# Fitting an antibody to a bacterial plasmid maintenance system killer

A surface that mixes oily and charged side chains poses a chemical problem: a binder must cover the nonpolar parts while leaving the charges with either water or a partner. This largely helical site on the target, a bacterial plasmid maintenance system killer protein, was such a surface. Everything said here about structures and binding comes from computed predictions, not measurements.

Target sequence: MIKNIVGKITKDIAGKGTSKKFPKKLNDRAIFILMALSDVNDFKDLKKICEPPSLKIHKLKGSMKDYWSITIQKPWCIIFKYHRGDFIDVEIGDYHD

Starting antibody Fv: VH: QVQLLESGAELARPGASVKLSCKASGYTFTDHIMQWVRQRPGQGLEWIGAILPSDGSTRYSQKFKGKATLTADTSSSTASMQLSSLASEDSAVYYCARVLGEDSYWGQGTSVTVSS VL: DIQMTQSPSSLSASLGGKVTITCKANQDLDDDLAWYQHKPGKGPRLLIYYADELQSGISSRFSGSGSGRDYSFSISNLEPEDAATYYCLQAELGRLTFGGGTKLEIK

Co-folded model of the target and the binder:
Amino acid sequence: MIKNIVGKITKDIAGKGTSKKFPKKLNDRAIFILMALSDVNDFKDLKKICEPPSLKIHKLKGSMKDYWSITIQKPWCIIFKYHRGDFIDVEIGDYHD
Amino acid sequence: QVQLLESGAELARPGASVKLSCKASGYTFTDHIMQWVRQRPGQGLEWIGAILPSDGSTRYSQKFKGKATLTADTSSSTASMQLSSLASEDSAVYYCARVLGEDSYWGQGTSVTVSS
Amino acid sequence: DIQMTQSPSSLSASLGGKVTITCKANQDLDDDLAWYQHKPGKGPRLLIYYADELQSGISSRFSGSGSGRDYSFSISNLEPEDAATYYCLQAELGRLTFGGGTKLEIK
Repeated sequence: MIKNIVGKITKDIAGKGTSKKFPKKLNDRAIFILMALSDVNDFKDLKKICEPPSLKIHKLKGSMKDYWSITIQKPWCIIFKYHRGDFIDVEIGDYHD
Repeated sequence: QVQLLESGAELARPGASVKLSCKASGYTFTDHIMQWVRQRPGQGLEWIGAILPSDGSTRYSQKFKGKATLTADTSSSTASMQLSSLASEDSAVYYCARVLGEDSYWGQGTSVTVSS
Repeated sequence: DIQMTQSPSSLSASLGGKVTITCKANQDLDDDLAWYQHKPGKGPRLLIYYADELQSGISSRFSGSGSGRDYSFSISNLEPEDAATYYCLQAELGRLTFGGGTKLEIK
């Protein structure tokens, strides 16, 4: 389940379903990924959200090595830490290399 | 103009299944979550579940897991809900909807009657 | 899970009067709460979104207020067409949660 969310974009999308700093065309895809994360009960369910080819999940490097990323649509992604079925510090962002 | 046009009323016997449809027009069907909601006679509105048509992903209210199955056909811009193992408590009006903040688009409702 | 308690469940009022309906949540909604009107044979109609924003094309006789867990909805200068059932609605992560509804009768 989602333990907490971080950032104004994420809070606006999760609550209001839209944000000034996020493409409206991508709102519902972002919401649905967040809903999928919130429904994870155990480690096996995490694999189900990673199976669709359109969901690119990978681990981040460097200072963010504890984070995972799911692509909404490049350059937009959702990042989070994962621990025992909980998603921590879940955030929508525009991350560049 | 966004429009959601639902299929016609259904009369069914206990134990049967029905499939309700919702044809969307006036927007990009694949960009938006489609919601399903019901109202039993004399009761409030209940959320059934949601589908994202672009990849067919679904989420259900716990109450409707195993009862409802949501699908979407992107070539016809049509969302569908199958209700299985019908019982008298499934008699209700069923709505498809696209809801997001200030956006609120609802079908006209499909009546399902499960005969006793 | 979010739960919302809407009060009262039914209400009777006179033409030209004012009514107020409340919705209380079991957690903070951060103003993500809408008010809907529902009449038999029709789809629900959005009146108020984000707690206090009036939907385009809706009379200013309808209003919303509140924050956190406690929200109110009012109709002033009641008209016969206001007879309906009213619902609060919250949509967190695309999940819809409805209040129990308030049936309004106009005498």

Residues are numbered sequentially along each chain, not by an antibody scheme. At the start, heavy Ile33, Leu52, Ser57 and Arg59 gathered around target Phe32, while heavy Arg59 and light Arg95 paired with target Asp39. Each mutation was made on the best design so far, called the reference, and compared with it.

## 1. Light glutamate 92 to isoleucine

Changing light glutamate 92 to isoleucine was expected to enhance affinity, and the variant became the reference. Both residues only grazed target Ala14 from CDR-L3. Elsewhere, heavy Arg59 gained contact with target Ile49, and light Leu93 lost contact with target Met35. These shifts offered no clear explanation, though removing a charge beside nonpolar surface may have helped.

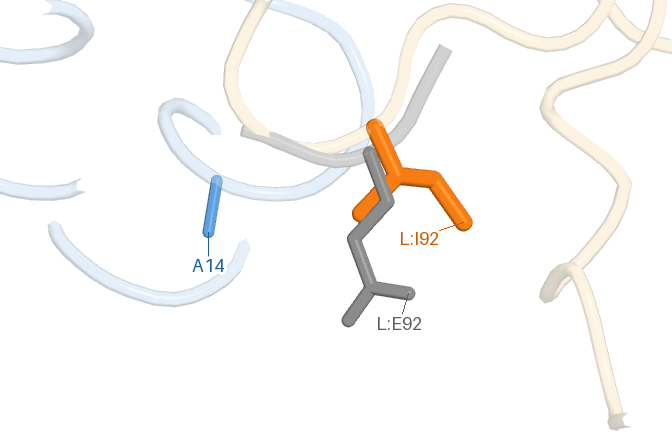
Light glutamate 92 (gray) to isoleucine (orange), with target Ala14 in blue. Throughout, dashed lines are the polar contacts of just the one model drawn; the description keeps to bonds found in a majority of the models.

## 2. Light leucine 93 to glutamine

Light leucine 93 to glutamine was expected to reduce affinity sharply and was discarded. Leucine had rested against target Ala14 and Leu34. Glutamine kept the Leu34 contact and hydrogen-bonded to target Ser38, but no longer packed against Ala14. The new bond probably could not repay the cost of placing a polar amide on a nonpolar patch.

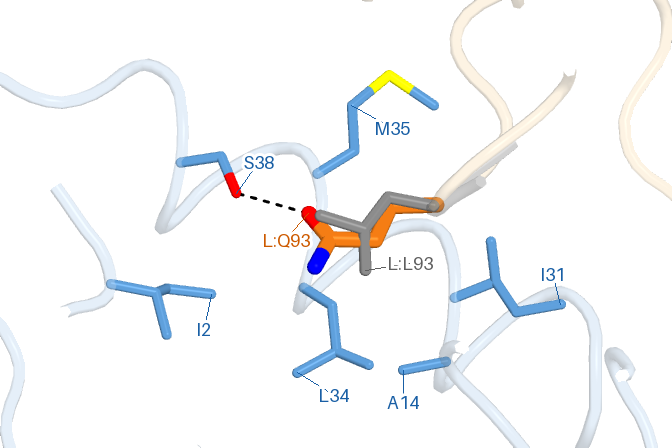
Light leucine 93 to glutamine, with target residues including Ala14, Leu34 and Ser38.

## 3. Heavy leucine 52 to lysine

A large reduction in affinity was predicted for heavy leucine 52 to lysine, so the reference stood. This CDR-H2 leucine had lain against target Asp28, Arg29 and Phe32. The variant could not be placed reliably, leaving its contacts unknown. A charged group may be a poor substitute for hydrocarbon beside the Phe32 ring.

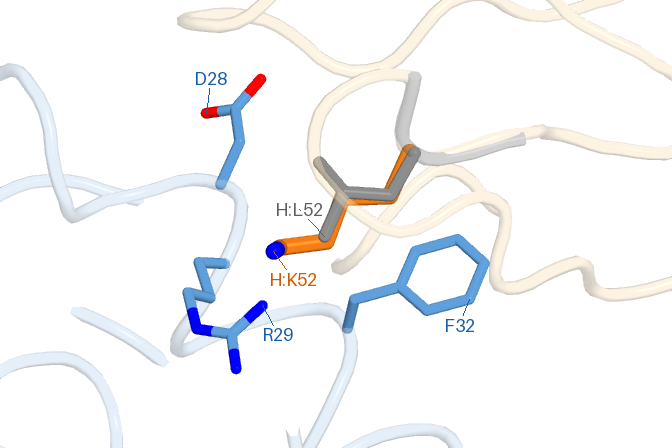
Heavy leucine 52 to lysine, with the variant laid onto the earlier design's pose beside target Asp28, Arg29 and Phe32.

## 4. Heavy threonine 58 to alanine

Heavy threonine 58 to alanine was expected to enhance affinity and was carried forward. Either residue made only marginal contact with target Phe32, so the contacts did not explain the gain. An effect on the shape of CDR-H2 is one possibility.

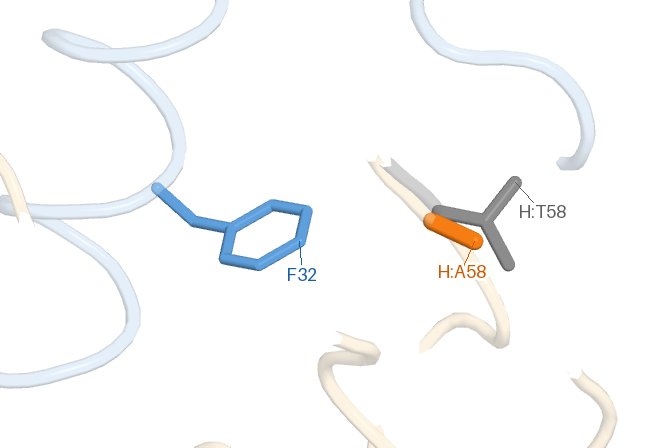
Heavy threonine 58 to alanine, with target Phe32.

## 5. Heavy glycine 56 to isoleucine

Mutating heavy glycine 56 to isoleucine enhanced predicted affinity, giving a new reference. Glycine had made no consistent contact, whereas isoleucine reached target Phe32 and Leu55. Neighbouring heavy Asp55 gained a hydrogen bond to the backbone of target Ser54, while light Leu93 lost a backbone hydrogen bond with target Ala14. The branched side chain plausibly helped by covering more nonpolar surface.

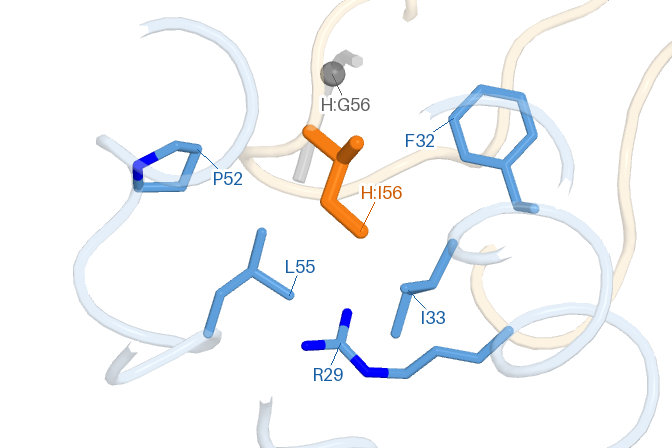
Heavy glycine 56 to isoleucine, with the old binder laid onto the new pose near target Phe32, Pro52 and Leu55.

## 6. Light isoleucine 92 to phenylalanine

Light isoleucine 92 to phenylalanine was expected to leave affinity about the same, and isoleucine stayed. The ring settled against target Ala14, which isoleucine had only brushed. Light Leu93 regained its backbone bond to that alanine, but heavy Asp55 lost its bond to the target Ser54 backbone. Closer packing here apparently brought no net benefit.

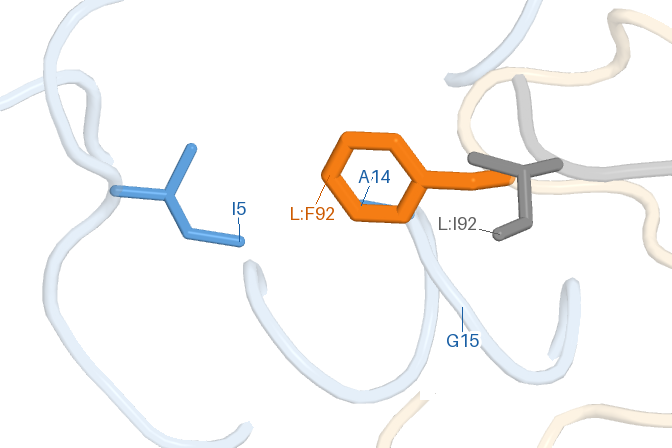
Light isoleucine 92 to phenylalanine, with target Ile5, Ala14 and Gly15.

## 7. Heavy arginine 59 to serine

Shortening heavy arginine 59 to serine was expected to reduce affinity, so arginine was retained. It had stretched across target Phe32, Met35, Ala36 and Asp39, forming a salt bridge with the last. Serine touched Met35 and hydrogen-bonded to Asp39. The lost reach and charge seemingly outweighed gains elsewhere, including a salt bridge between heavy Asp55 and target Arg29.

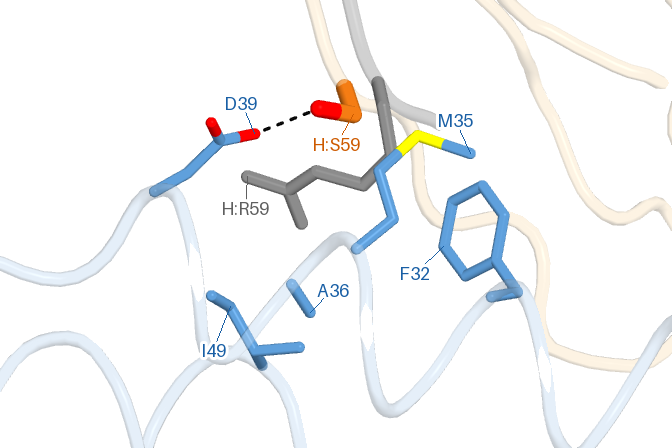
Heavy arginine 59 to serine, with target Phe32, Met35, Ala36, Asp39 and Ile49.

## 8. Light arginine 95 to phenylalanine

Little change in affinity was predicted for light arginine 95 to phenylalanine, which was not kept. Arginine's salt bridge to target Asp39 disappeared, as did its hydrogen bonds to target Ser38 and the Met35 backbone. The ring lay against Met35 and Asp39. Either this packing compensated, or the polar contacts had contributed little overall.

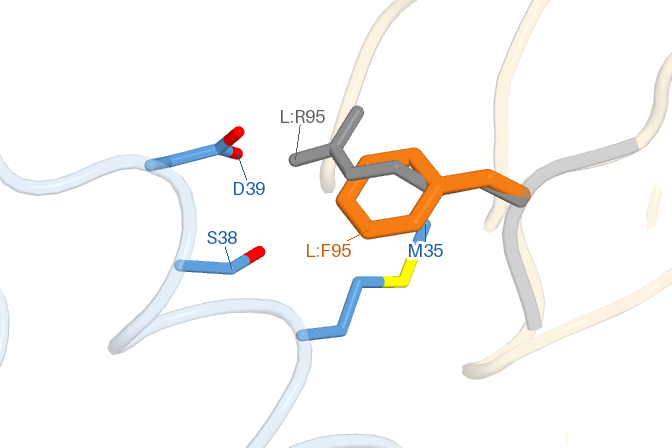
Light arginine 95 to phenylalanine, with target Met35, Ser38 and Asp39.

## 9. Heavy aspartate 31 to serine

Heavy aspartate 31 to serine left predicted affinity essentially unchanged, and the reference held. Aspartate had leaned on target Lys25 from CDR-H1, while serine only skimmed target Lys25 and Asp28. The lysine contact therefore appeared dispensable.

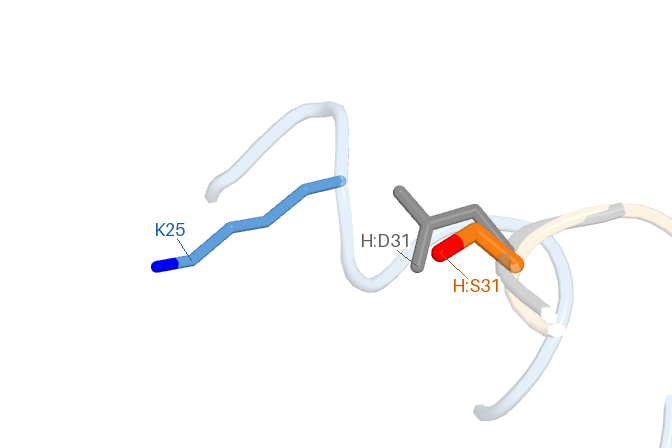
Heavy aspartate 31 to serine, with target Lys25.

## 10. Heavy isoleucine 33 to valine

Trimming heavy isoleucine 33 to valine was expected to have little effect on affinity and was not adopted. Valine preserved the backbone hydrogen bond to target Asp28 and the packing against target Asp28 and Phe32, but lost target Ile31. A slightly smaller branched hydrocarbon seemed sufficient.

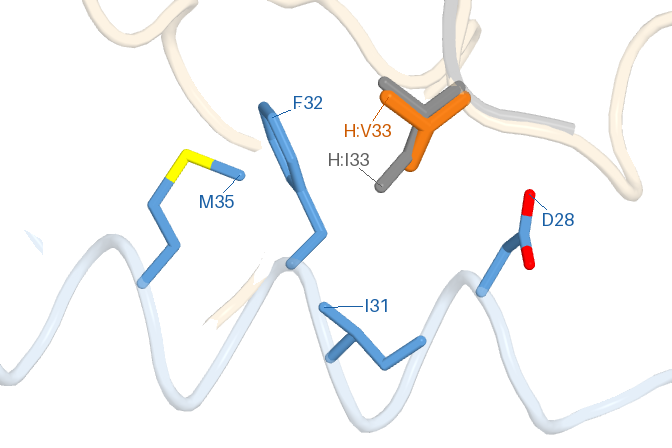
Heavy isoleucine 33 to valine, with target Asp28, Ile31, Phe32 and Met35.

## 11. Heavy isoleucine 51 to glutamate

With heavy isoleucine 51 changed to glutamate, expected affinity stayed level, and the reference remained. Both residues scarcely met target Phe32. The charge was probably tolerated because this position took little part in the interface.

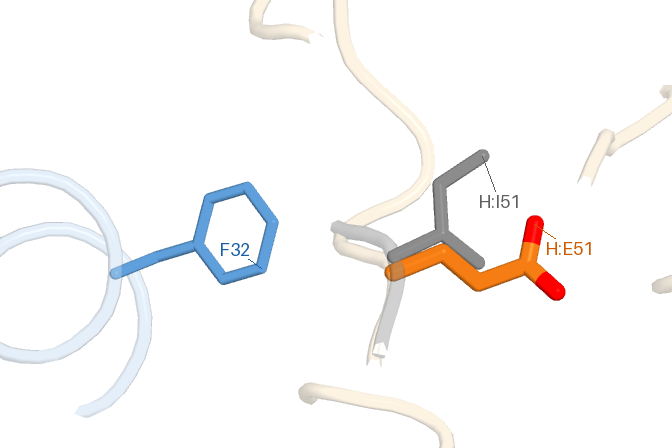
Heavy isoleucine 51 to glutamate, with target Phe32.

## 12. Light tyrosine 50 to alanine

Light tyrosine 50 to alanine was expected neither to enhance nor to reduce affinity appreciably, and was set aside. The CDR-L2 tyrosine had packed against target Lys16 and hydrogen-bonded to its backbone, whereas alanine made no lasting contact. Those interactions may have been minor, or offset by new contacts from light Leu93 to target Ile2 and Ala14.

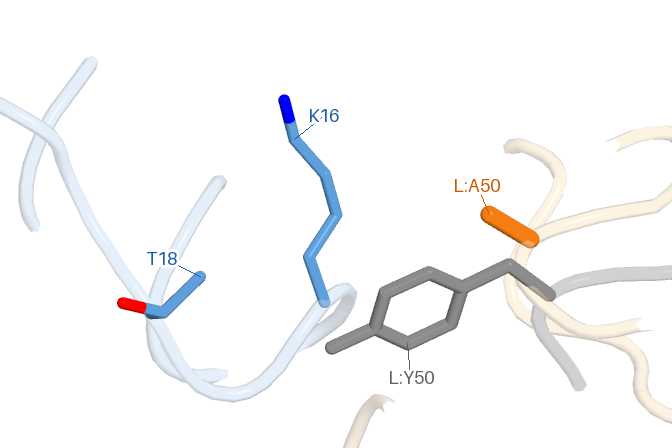
Light tyrosine 50 to alanine, with target Lys16 and Thr18.

## 13. Heavy arginine 59 to histidine

Reduced affinity was predicted for heavy arginine 59 to histidine, and the mutation was dropped. Histidine still covered target Phe32, Met35, Ala36 and Asp39, but a hydrogen bond replaced the salt bridge to Asp39. Since histidine is mostly uncharged at neutral pH, this result and the serine trial together suggested that the positive charge mattered. Both variants, however, also lost the bond from heavy Asp55 to the target Ser54 backbone.

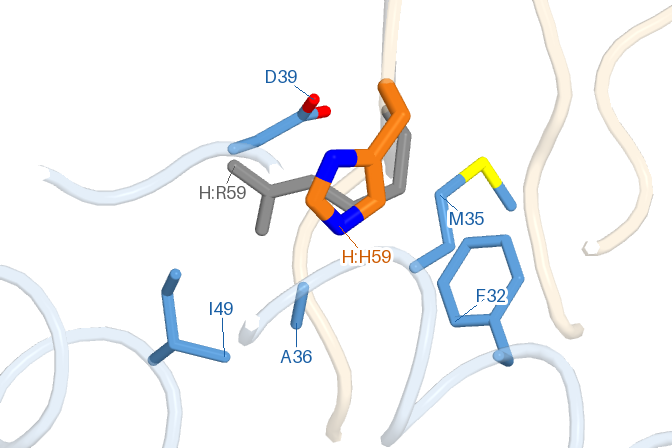
Heavy arginine 59 to histidine, with target Phe32, Met35, Ala36, Asp39 and Ile49.

## 14. Light leucine 93 to phenylalanine

Enlarging light leucine 93 to phenylalanine was expected to preserve affinity without improving it, so leucine stayed. The ring kept target Ala14 and Leu34 and reached target Ile2 and Ile5, and the backbone bond with Ala14 returned. Set beside the glutamine result, this implied that nonpolar character counted for more than size.

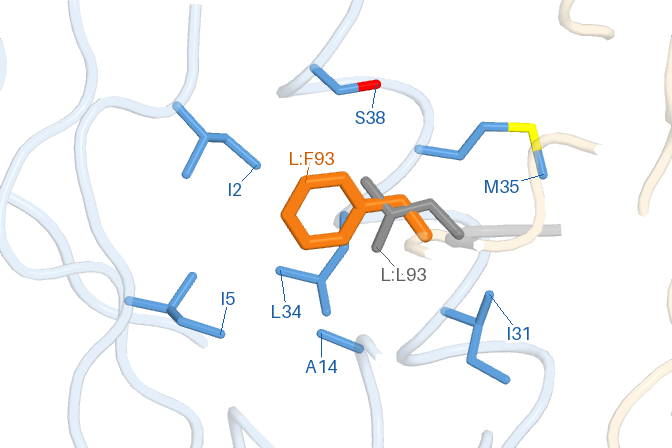
Light leucine 93 to phenylalanine, with target residues including Ile2, Ile5, Ala14 and Leu34.

## 15. Heavy leucine 52 to glutamate

Heavy leucine 52 to glutamate was expected to reduce affinity greatly and was rejected. Glutamate still touched target Phe32 but lost the packing against target Arg29 and formed no salt bridge with it. Heavy Ile56 also lost contact with target Phe32, and heavy Ile33 with target Ile31. Both signs of charge had now fared badly here, suggesting that this cluster needed a nonpolar residue.

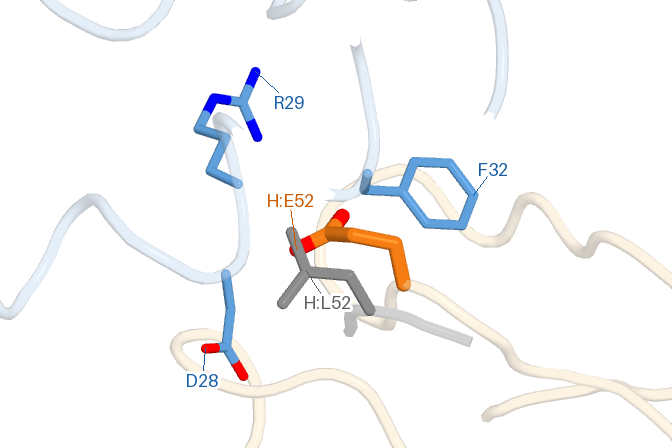
Heavy leucine 52 to glutamate, with target Asp28, Arg29 and Phe32.

## 16. Heavy leucine 100 to valine

No clear shift in affinity was expected from heavy leucine 100 to valine, and the reference was kept. This CDR-H3 position exchanged contact with target Ile31 for contact with target Gly17. As with valine at heavy position 33, giving up an Ile31 contact appeared tolerable.

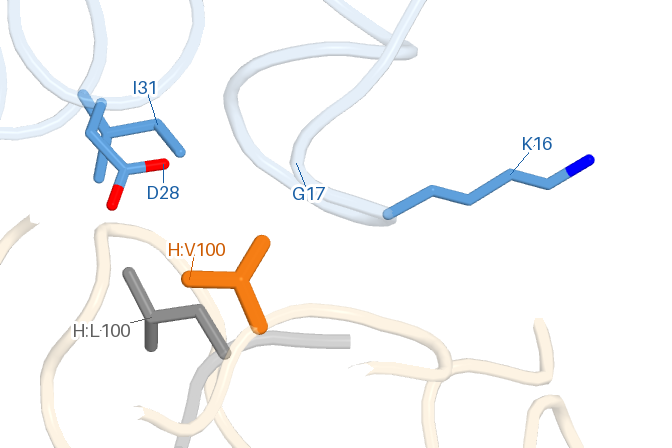
Heavy leucine 100 to valine, with target Lys16, Gly17, Asp28 and Ile31.

## 17. Heavy isoleucine 33 to arginine

Changing heavy isoleucine 33 to arginine was expected to reduce affinity, so isoleucine remained. Arginine kept the backbone bond to target Asp28 and the packing against target Asp28, Ile31 and Phe32, and even added a salt bridge to Asp28. These contacts did not explain the loss. Stripping water from a bulky charged group beside nonpolar residues may have cost more than the bridge returned.

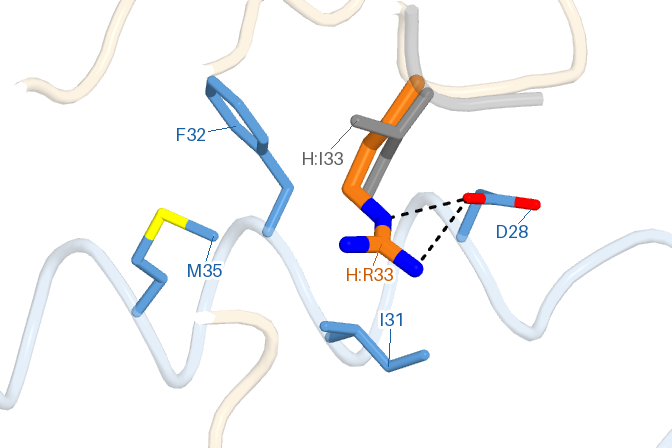
Heavy isoleucine 33 to arginine, with target Asp28, Ile31, Phe32 and Met35.

## The resulting design

The best design combined light glutamate 92 to isoleucine, heavy threonine 58 to alanine and heavy glycine 56 to isoleucine. Together they were expected to enhance affinity greatly over the start, and the interface was modelled with confidence.

Final sequence: VH: QVQLLESGAELARPGASVKLSCKASGYTFTDHIMQWVRQRPGQGLEWIGAILPSDISARYSQKFKGKATLTADTSSSTASMQLSSLASEDSAVYYCARVLGEDSYWGQGTSVTVSS VL: DIQMTQSPSSLSASLGGKVTITCKANQDLDDDLAWYQHKPGKGPRLLIYYADELQSGISSRFSGSGSGRDYSFSISNLEPEDAATYYCLQAILGRLTFGGGTKLEIK

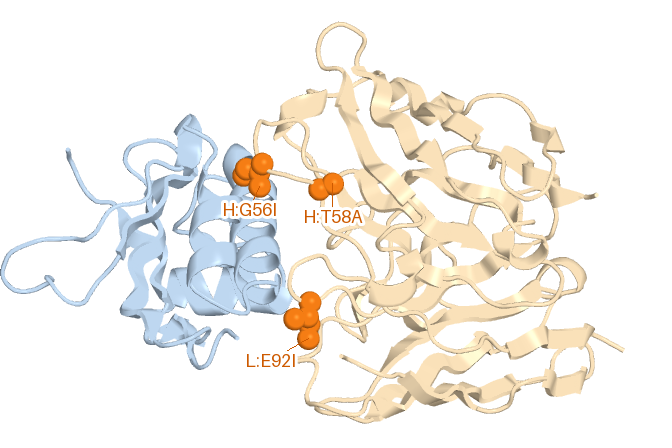
The whole final complex, with the target pale blue, the binder pale orange and the side chains that differ from the start as orange spheres.

## What this target wants from a binder

The predictions favored nonpolar side chains around target Phe32: leucine at heavy 52, isoleucine at heavy 56, and isoleucine or valine at heavy 33. They also favored leucine or phenylalanine at light 93, against target Ala14 and Leu34, and arginine at heavy 59, paired with target Asp39. At the margins, they preferred a nonpolar residue at light 92 and alanine at heavy 58, for less evident reasons.

Heavy positions 31, 51 and 100 and light positions 50 and 95 each tolerated the one replacement tried. The changes to avoid, by these predictions, were a charge at heavy 52, arginine at heavy 33, glutamine at light 93 and loss of the arginine at heavy 59. On the nonpolar patches, suitable hydrocarbon packing was favored even over side chains that added a hydrogen bond or salt bridge.